A minibinder against a phage helix-turn-helix protein

The surface covered by this binder lies on a helix-turn-helix DNA binding domain protein from an unclassified Caudoviricetes phage. It is mostly helical, with aromatic and aliphatic side chains bordered by charged groups and a loop near the N-terminus. The structures and binding outcomes described here were all computed, and none was measured.

Target sequence: MANLNGENYVRMTPKLTHEQLEAIKSLREWKYTNLFYHMKHHGDWSQELKSLNSLSQDDILYVLVTGEYELEVDDYEAYLMGRVAHYKHVWNSFNDGGAKECMVAMDRALKRYRKFKTEEES

Starting binder sequence: SEEEVIEKISSYLEILADVDLPEEEVEKIEKEIVKLIPKLDPSDRRIFALFVRHIIEYRKRKQ

This is the structural model for those sequences.
């Protein structure tokens, strides 16, 4: 057991893009044997997992095991996330069905923007 | 074979991921993993050490 004798184990929370987060979520479906063989070839992730190539093996394993991460988003992505959160709050606070519909519409816009960014980067 | 060792360690690690496992069983499994790690090629030991480290730290936080 690799152990620092409990002395000040400090770990910076990995910063992930949305694409990297989704890739790690898909890895949770994998058996550890399959995960291990792909980790031996780290740097050669393909297709939907290609964004993992810019993370370290340690960061990938940390997020996979603990679920802890910080999401990095651009300004417009953050704006849309804020609008989703705003309408969710109004819906929950005032039982406002119109706010729920706005929340759903903003969430759809956020998903479209994320998909658009992925396609622009190809 | 190394493939068999990798499969055994991987199976143990998946069991350790169950945070409800009693500490007595955790200690037994950790001892078995320690016996198996030296049988791996040196390059593979690091990856499994990272797995073990994160699972153990995660379990500590759930307690």
């Amino acid at each position: 057991m690799a152990n620092l004798n409990g002395e000040n184990y400090v770990r910076m929370t990995p910063k992930l893009t949305h694409e990297q987060l989704e890739a790690i979520k898909s890895l949770r479906e994998w058996k550890y044997t399959n995960l291990f063989y792909h980790m031996k070839h780290h740097g050669d992730w393909s297709q939907e997992l290609k964004s993992l190539n810019s993370l370290s093996q340690d960061d990938i394993l940390y997020v996979l095991v603990t679920g802890e991460y910080e999401l990095e988003v651009d300004d417009y992505e953050a704006y849309l996330m804020g609008r989703v959160a705003h309408y969710k709050h109004v819906w929950n606070s005032f039982n406002d069905g119109g706010a729920k519909e706005c929340m759903v519409a903003m969430d759809r816009a956020l998903k479209r923007y994320r998909k658009f960014k992925t396609e622009e980067e190809s | 074979s190394e493939e068999e060792v990798i499969e055994k360690i991987s199976s143990y690690l998946e069991i350790l991921a169950d945070v409800d496992l009693p500490e007595e069983e955790v200690e037994k499994i950790e001892k078995e993993i320690v016996k198996l790690i030296p049988k791996l090629d040196p390059s593979d030991r690091r990856i499994f050490a990272l797995f073990v480290r994160h699972i153990i730290e995660y379990r500590k936080r759930k307690q």

The 63-residue binder met this surface mainly with its third helix, supported by its first. Each step mutated the best design so far.

The first step was D41S+D44F. Binder D41, in a loop, had no stable contact with the target, while D44 on helix 3 lay against target F36 and formed a salt bridge with K40. The pair produced tighter predicted binding and was carried forward. S41 stayed unengaged, and F44 lay against target F36, Y37 and K40. Covering that aromatic patch probably outweighed losing the salt bridge and a few contacts elsewhere, though neither mutation was tested alone.

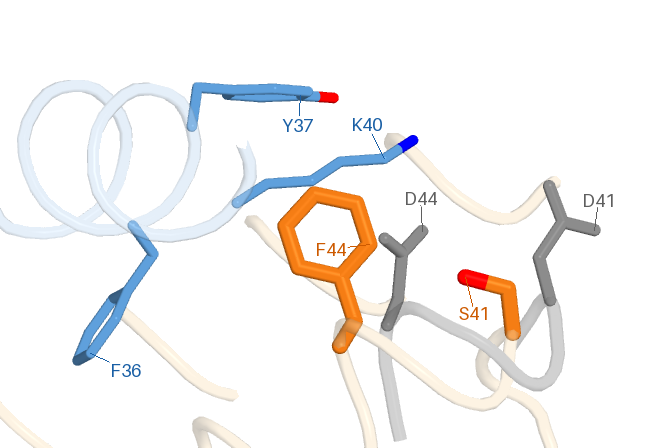
D41S+D44F near target F36, Y37 and K40, with old side chains in gray, new ones in orange and target residues in blue. Throughout, dashed lines are the polar contacts of just the one model drawn; some don't hold up in repeat predictions, and the text doesn't count them.

Next came S10W, at a helix 1 serine that touched target Y32. Given this mutation, the variant was expected to fall far short of the best design so far. It could not be placed reliably on the target, perhaps because an indole needs much more room than the serine occupied.

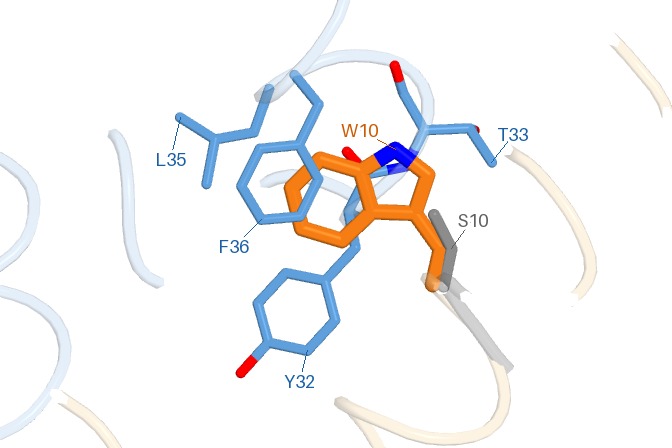
S10W superimposed on the earlier design's pose, with target Y32, T33, L35 and F36.

I47Q changed a helix 3 isoleucine that rested on target F36, M39 and K40. Taken alone, this variant was predicted to bind far less tightly. No dependable arrangement of the complex emerged. The likely cost was putting an amide, which needs hydrogen-bond partners, against a largely nonpolar surface.

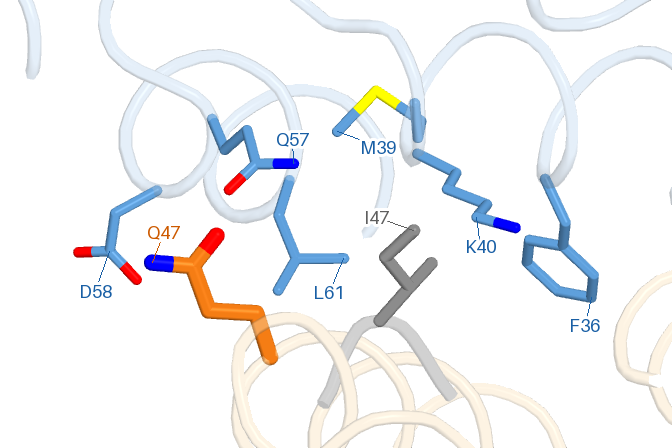
I47Q with target F36, M39, K40, Q57, D58 and L61.

I6M+F51G altered both contact helices. Binder I6 had touched target Y37, and binder F51 had sat among target Y32, F36, L61 and V65. The result was much weaker computed binding, with no trustworthy pose. Glycine removes the whole ring and tends to destabilize a helix, making it the likelier cause, but the methionine may have contributed.

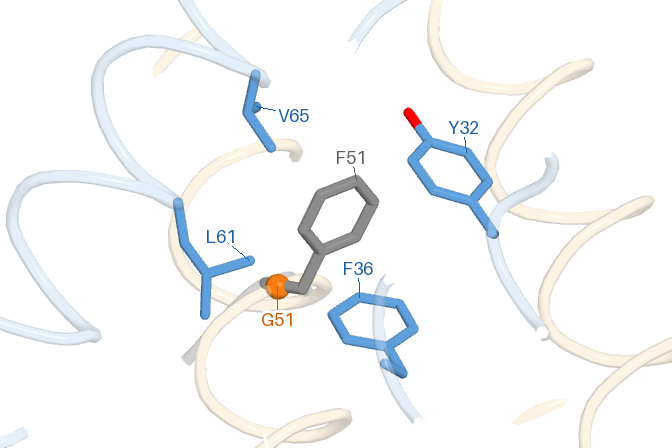
F51G with target Y32, F36, L61 and V65.

F51I exchanged that same ring for a branched aliphatic side chain. The variant was expected to trail the best design so far by a wide margin. I51 still reached target F36, L61 and V65 but missed Y32. On helix 1, I6 lost target Y37 and L13 lost target Y32 and F36, although new contacts appeared, including a hydrogen bond from binder E14 to target Y32. Hydrophobicity apparently could not replace the ring's reach and flat shape.

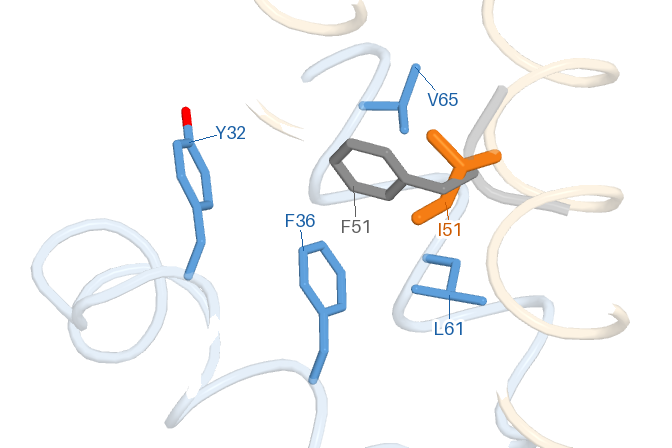
F51I with target Y32, F36, L61 and V65.

S43T+R61H changed opposite ends of helix 3, where S43 grazed target K40 and R61 formed a salt bridge with target E68. This variant was modelled as binding far less tightly, and its position was uncertain. Histidine, shorter and mostly neutral, would probably lose the salt bridge, but its effect cannot be separated from that of the threonine.

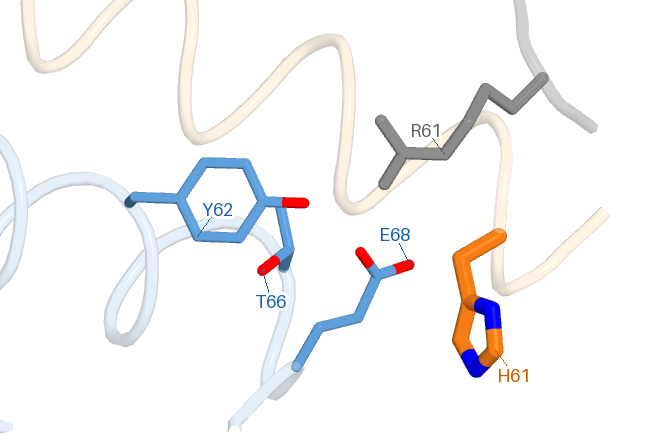
R61H superimposed on the earlier design's pose, with target Y62, T66 and E68.

F51Y added a hydroxyl to the binder ring lying among target Y32, F36, L61 and V65. What it produced was tighter predicted binding, and it was kept. Y51 retained all those contacts and gained a hydrogen bond to target Y32. It seems to have preserved the aromatic fit while engaging a polar group at the edge of the patch.

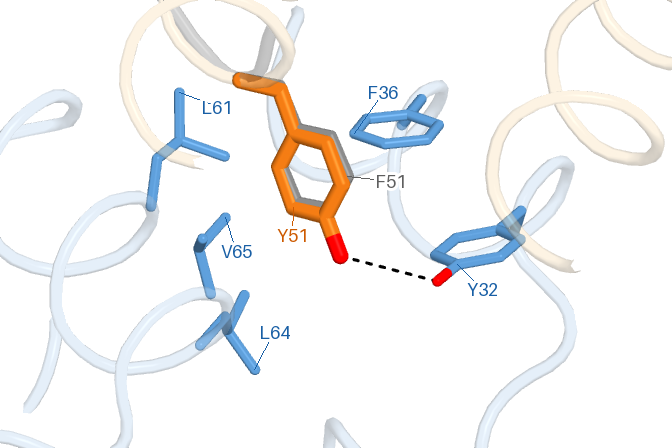
F51Y with target Y32, F36, L61, L64 and V65.

Y58F removed a hydroxyl late in helix 3, where the tyrosine leaned on target T66 and E68. The variant was expected to roughly equal the best design so far, and Y58 stayed. F58 touched only target T66, and binder I6 lost a contact with target T33. Neither the lost contacts nor the hydroxyl appeared to matter much.

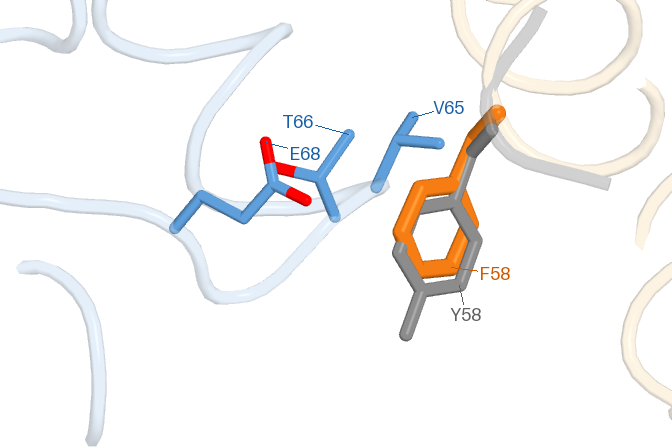
Y58F with target V65, T66 and E68.

Y51H replaced the binder tyrosine that hydrogen-bonded to target Y32 and covered F36, L61 and V65. On its own, the mutation was predicted to loosen binding greatly, and it left no convincing pose. Histidine can form hydrogen bonds too, but its smaller, more polar ring probably suited these hydrophobic neighbours poorly.

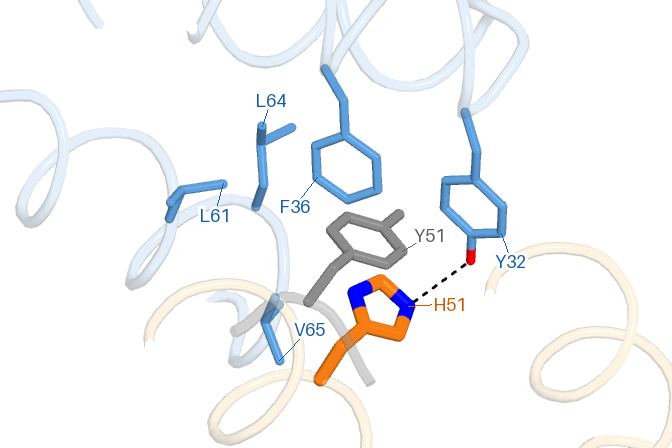
Y51H with target Y32, F36, L61, L64 and V65.

F48W+Y51I changed that tyrosine together with binder F48, which lay one turn away against target F36. The pair gave far weaker computed binding, without a pose reliable enough to read. Isoleucine had already done badly at position 51, so this says little about whether tryptophan could be tolerated at 48.

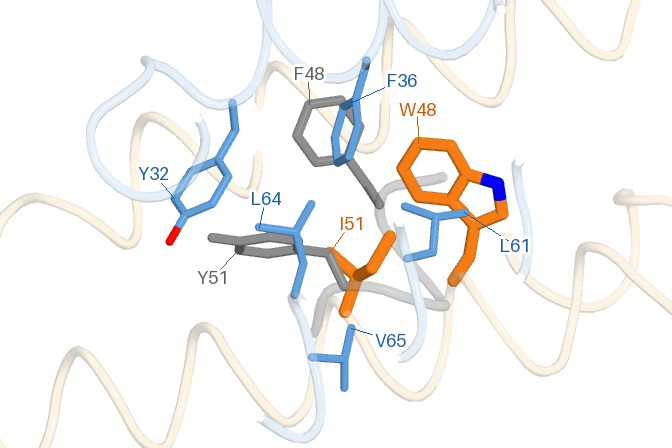
F48W+Y51I with target Y32, F36, L61, L64 and V65.

L50R changed a helix 3 leucine in contact with target D58 and L61. Given the arginine, the variant was expected to surpass the best design so far, and it took that design's place. R50 formed a salt bridge with target D58, while binder I47 gained target L61 and binder H54 gained target R11. A carboxylate that had faced a hydrocarbon now had a complementary charge, which plausibly explains the gain.

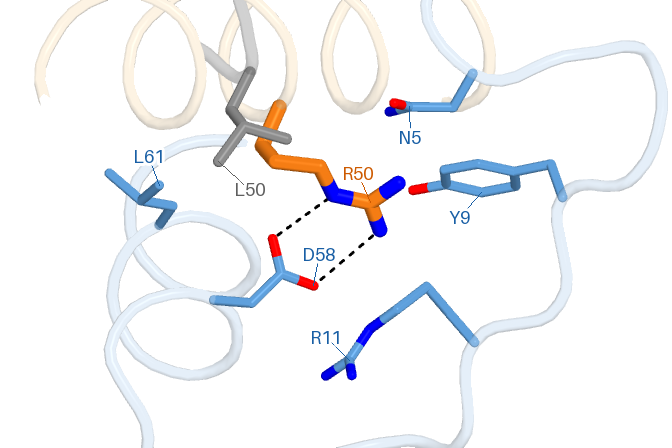
L50R with target N5, Y9, R11, D58 and L61.

H54A trimmed a helix 3 histidine that hydrogen-bonded to target Y9 and D58 and also touched R11, L61, Y62 and V65. The alanine variant was modelled as binding much less tightly, with no well-defined placement. A methyl group presumably could neither fill that space nor satisfy the polar partners.

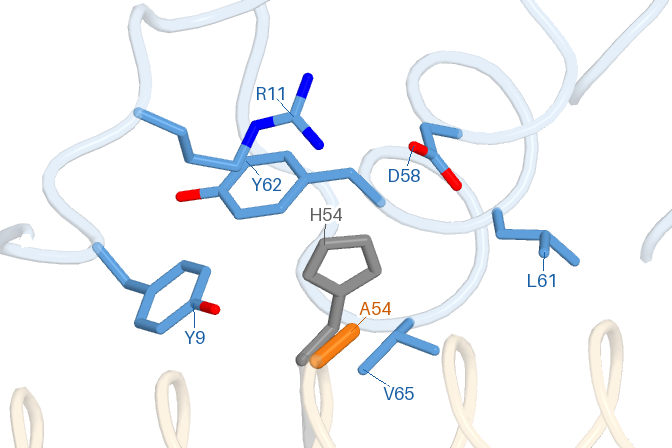
H54A with target Y9, R11, D58, L61, Y62 and V65.

R50K put a different positive side chain at the binder position paired with target D58. It produced weaker predicted binding, so arginine remained. K50 hydrogen-bonded to target Q57 and touched L61, but made no salt bridge. Binder I6, I47 and Y51 also lost packing against target Y37, Q57 and Y32, respectively. Charge alone seemed insufficient, and arginine's longer reach and broad guanidinium may be what let it engage D58.

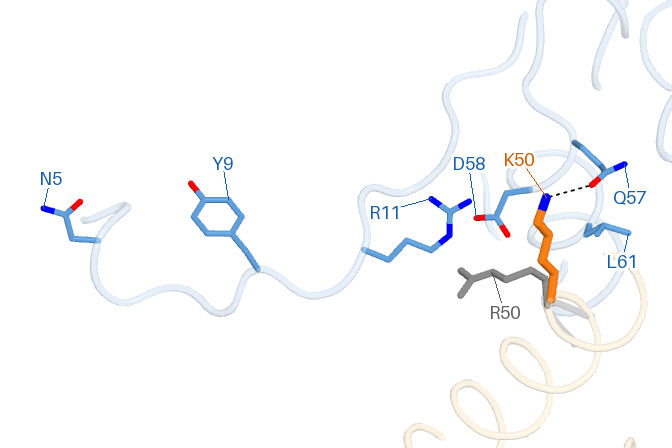
R50K with target N5, Y9, R11, Q57, D58 and L61.

Y58E placed an acid where the binder's ring had rested on target T66 and E68. The variant was expected to fall short of the best design so far. The binder adopted a different pose, with E58 near the like charge of target E119. Losing the ring and bringing a carboxylate toward target E68 may both have disfavored the original arrangement.

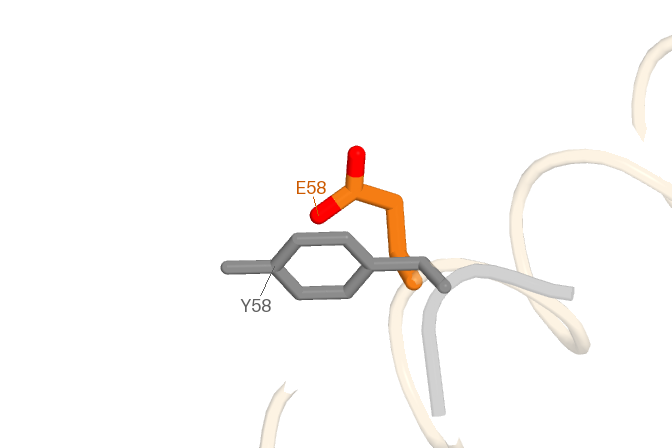
Y58E, with the earlier binder superimposed on the variant's pose and no target residues drawn.

Y58F was then tried with R50 present, the tyrosine still lying against target T66 and E68. This variant was predicted to bind about as tightly as the best design so far and was not adopted. F58 kept both contacts, again suggesting that the ring mattered more than its hydroxyl.

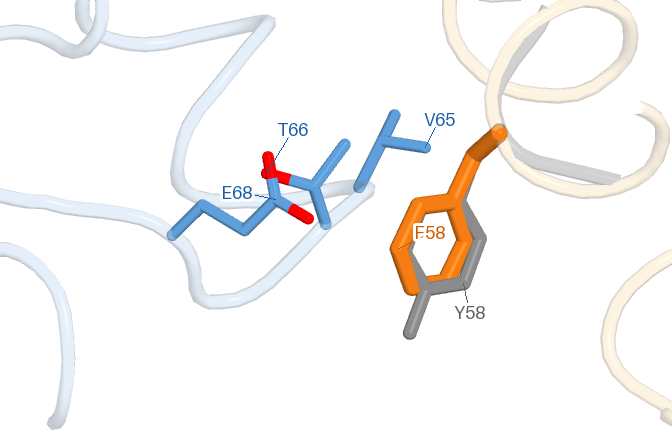
Y58F with target V65, T66 and E68.

F44L shrank the binder side chain covering target F36, Y37 and K40. It left computed binding essentially unaltered, and F44 stayed. L44 kept target F36 and K40 but lost Y37, while binder R53 gained a hydrogen bond to the backbone of target E7. A fairly large nonpolar group appeared sufficient here, aromatic or not.

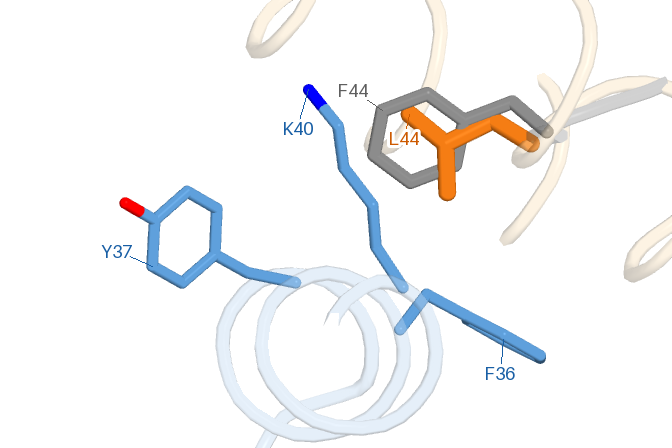
F44L with target F36, Y37 and K40.

E7D shortened the binder's own E7, a helix 1 residue that only brushed target T33. The variant was expected to match the best design so far and was not carried forward. D7 made a hydrogen bond to target T33, but such a peripheral bond may offer little over bonding to water.

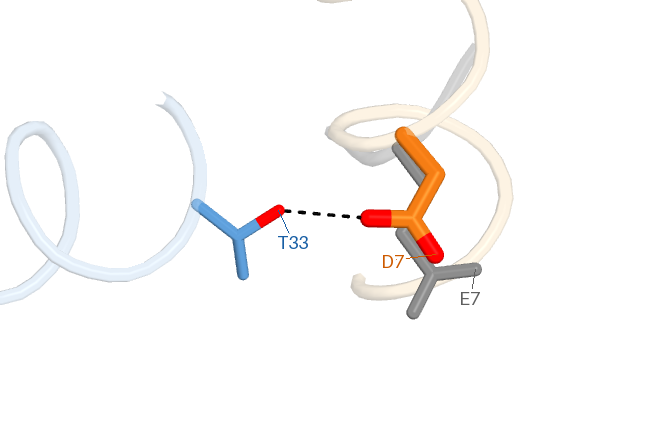
E7D with target T33.

H54V put a branched hydrophobe in place of the binder histidine that bridged target Y9 and D58 and lay against R11, L61, Y62 and V65. Taken alone, it was predicted to bind far less tightly, and no reliable complex was found. Valine, like alanine, lacks both the ring and its hydrogen-bonding nitrogens, so either loss could be responsible.

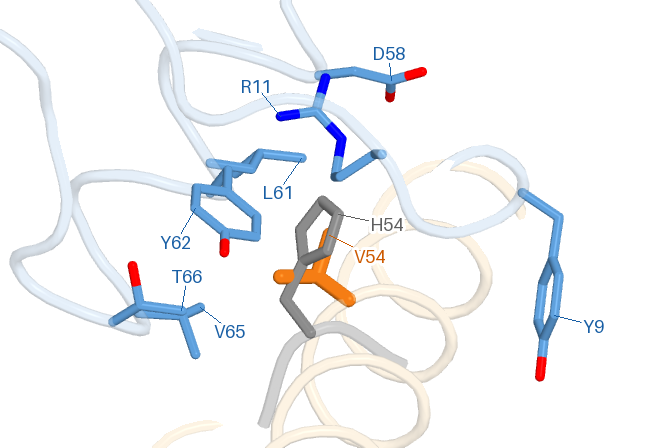
H54V with target Y9, R11, D58, L61, Y62, V65 and T66.

The best design overall carried D41S+D44F+L50R+F51Y. Its predicted binding was far better than that of the starting binder, and its interface was modelled with confidence.

Final binder sequence: SEEEVIEKISSYLEILADVDLPEEEVEKIEKEIVKLIPKLSPSFRRIFARYVRHIIEYRKRKQ

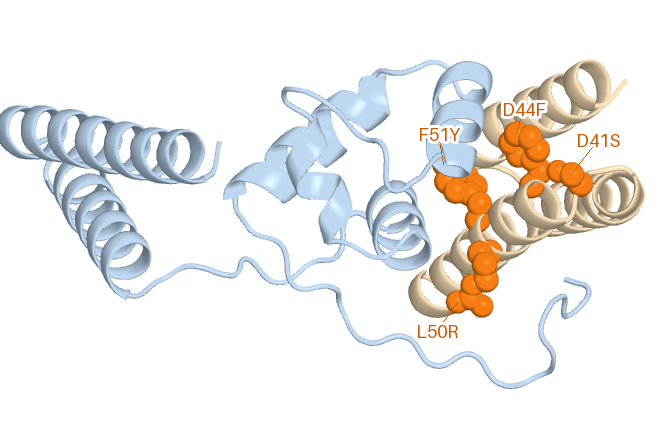
The whole final complex, with the target in pale blue, the binder in pale orange and side chains that differ from the start as orange spheres.

Against this target, the predictions favor a binder whose third helix covers the hydrophobic patch and pairs with the polar groups around it. At binder position 51 they favor a six-membered aromatic ring against target F36, L61 and V65, preferably tyrosine, which also hydrogen-bonds to target Y32. They favor nonpolar isoleucine at 47, histidine at 54 between target Y9 and D58, and arginine over leucine or lysine at 50, facing D58.

There is more latitude toward the edges, where binder position 44 accepted phenylalanine or leucine, 58 tyrosine or phenylalanine, and 7 either acid. Keeping binder F48 on target F36 and binder R61 beside target E68 is the cautious choice, although those positions changed only in double mutants. The predictions argue against tryptophan at binder position 10, a polar amide at 47, smaller or aliphatic side chains at 51, small hydrophobes at 54 and a negative charge at 58.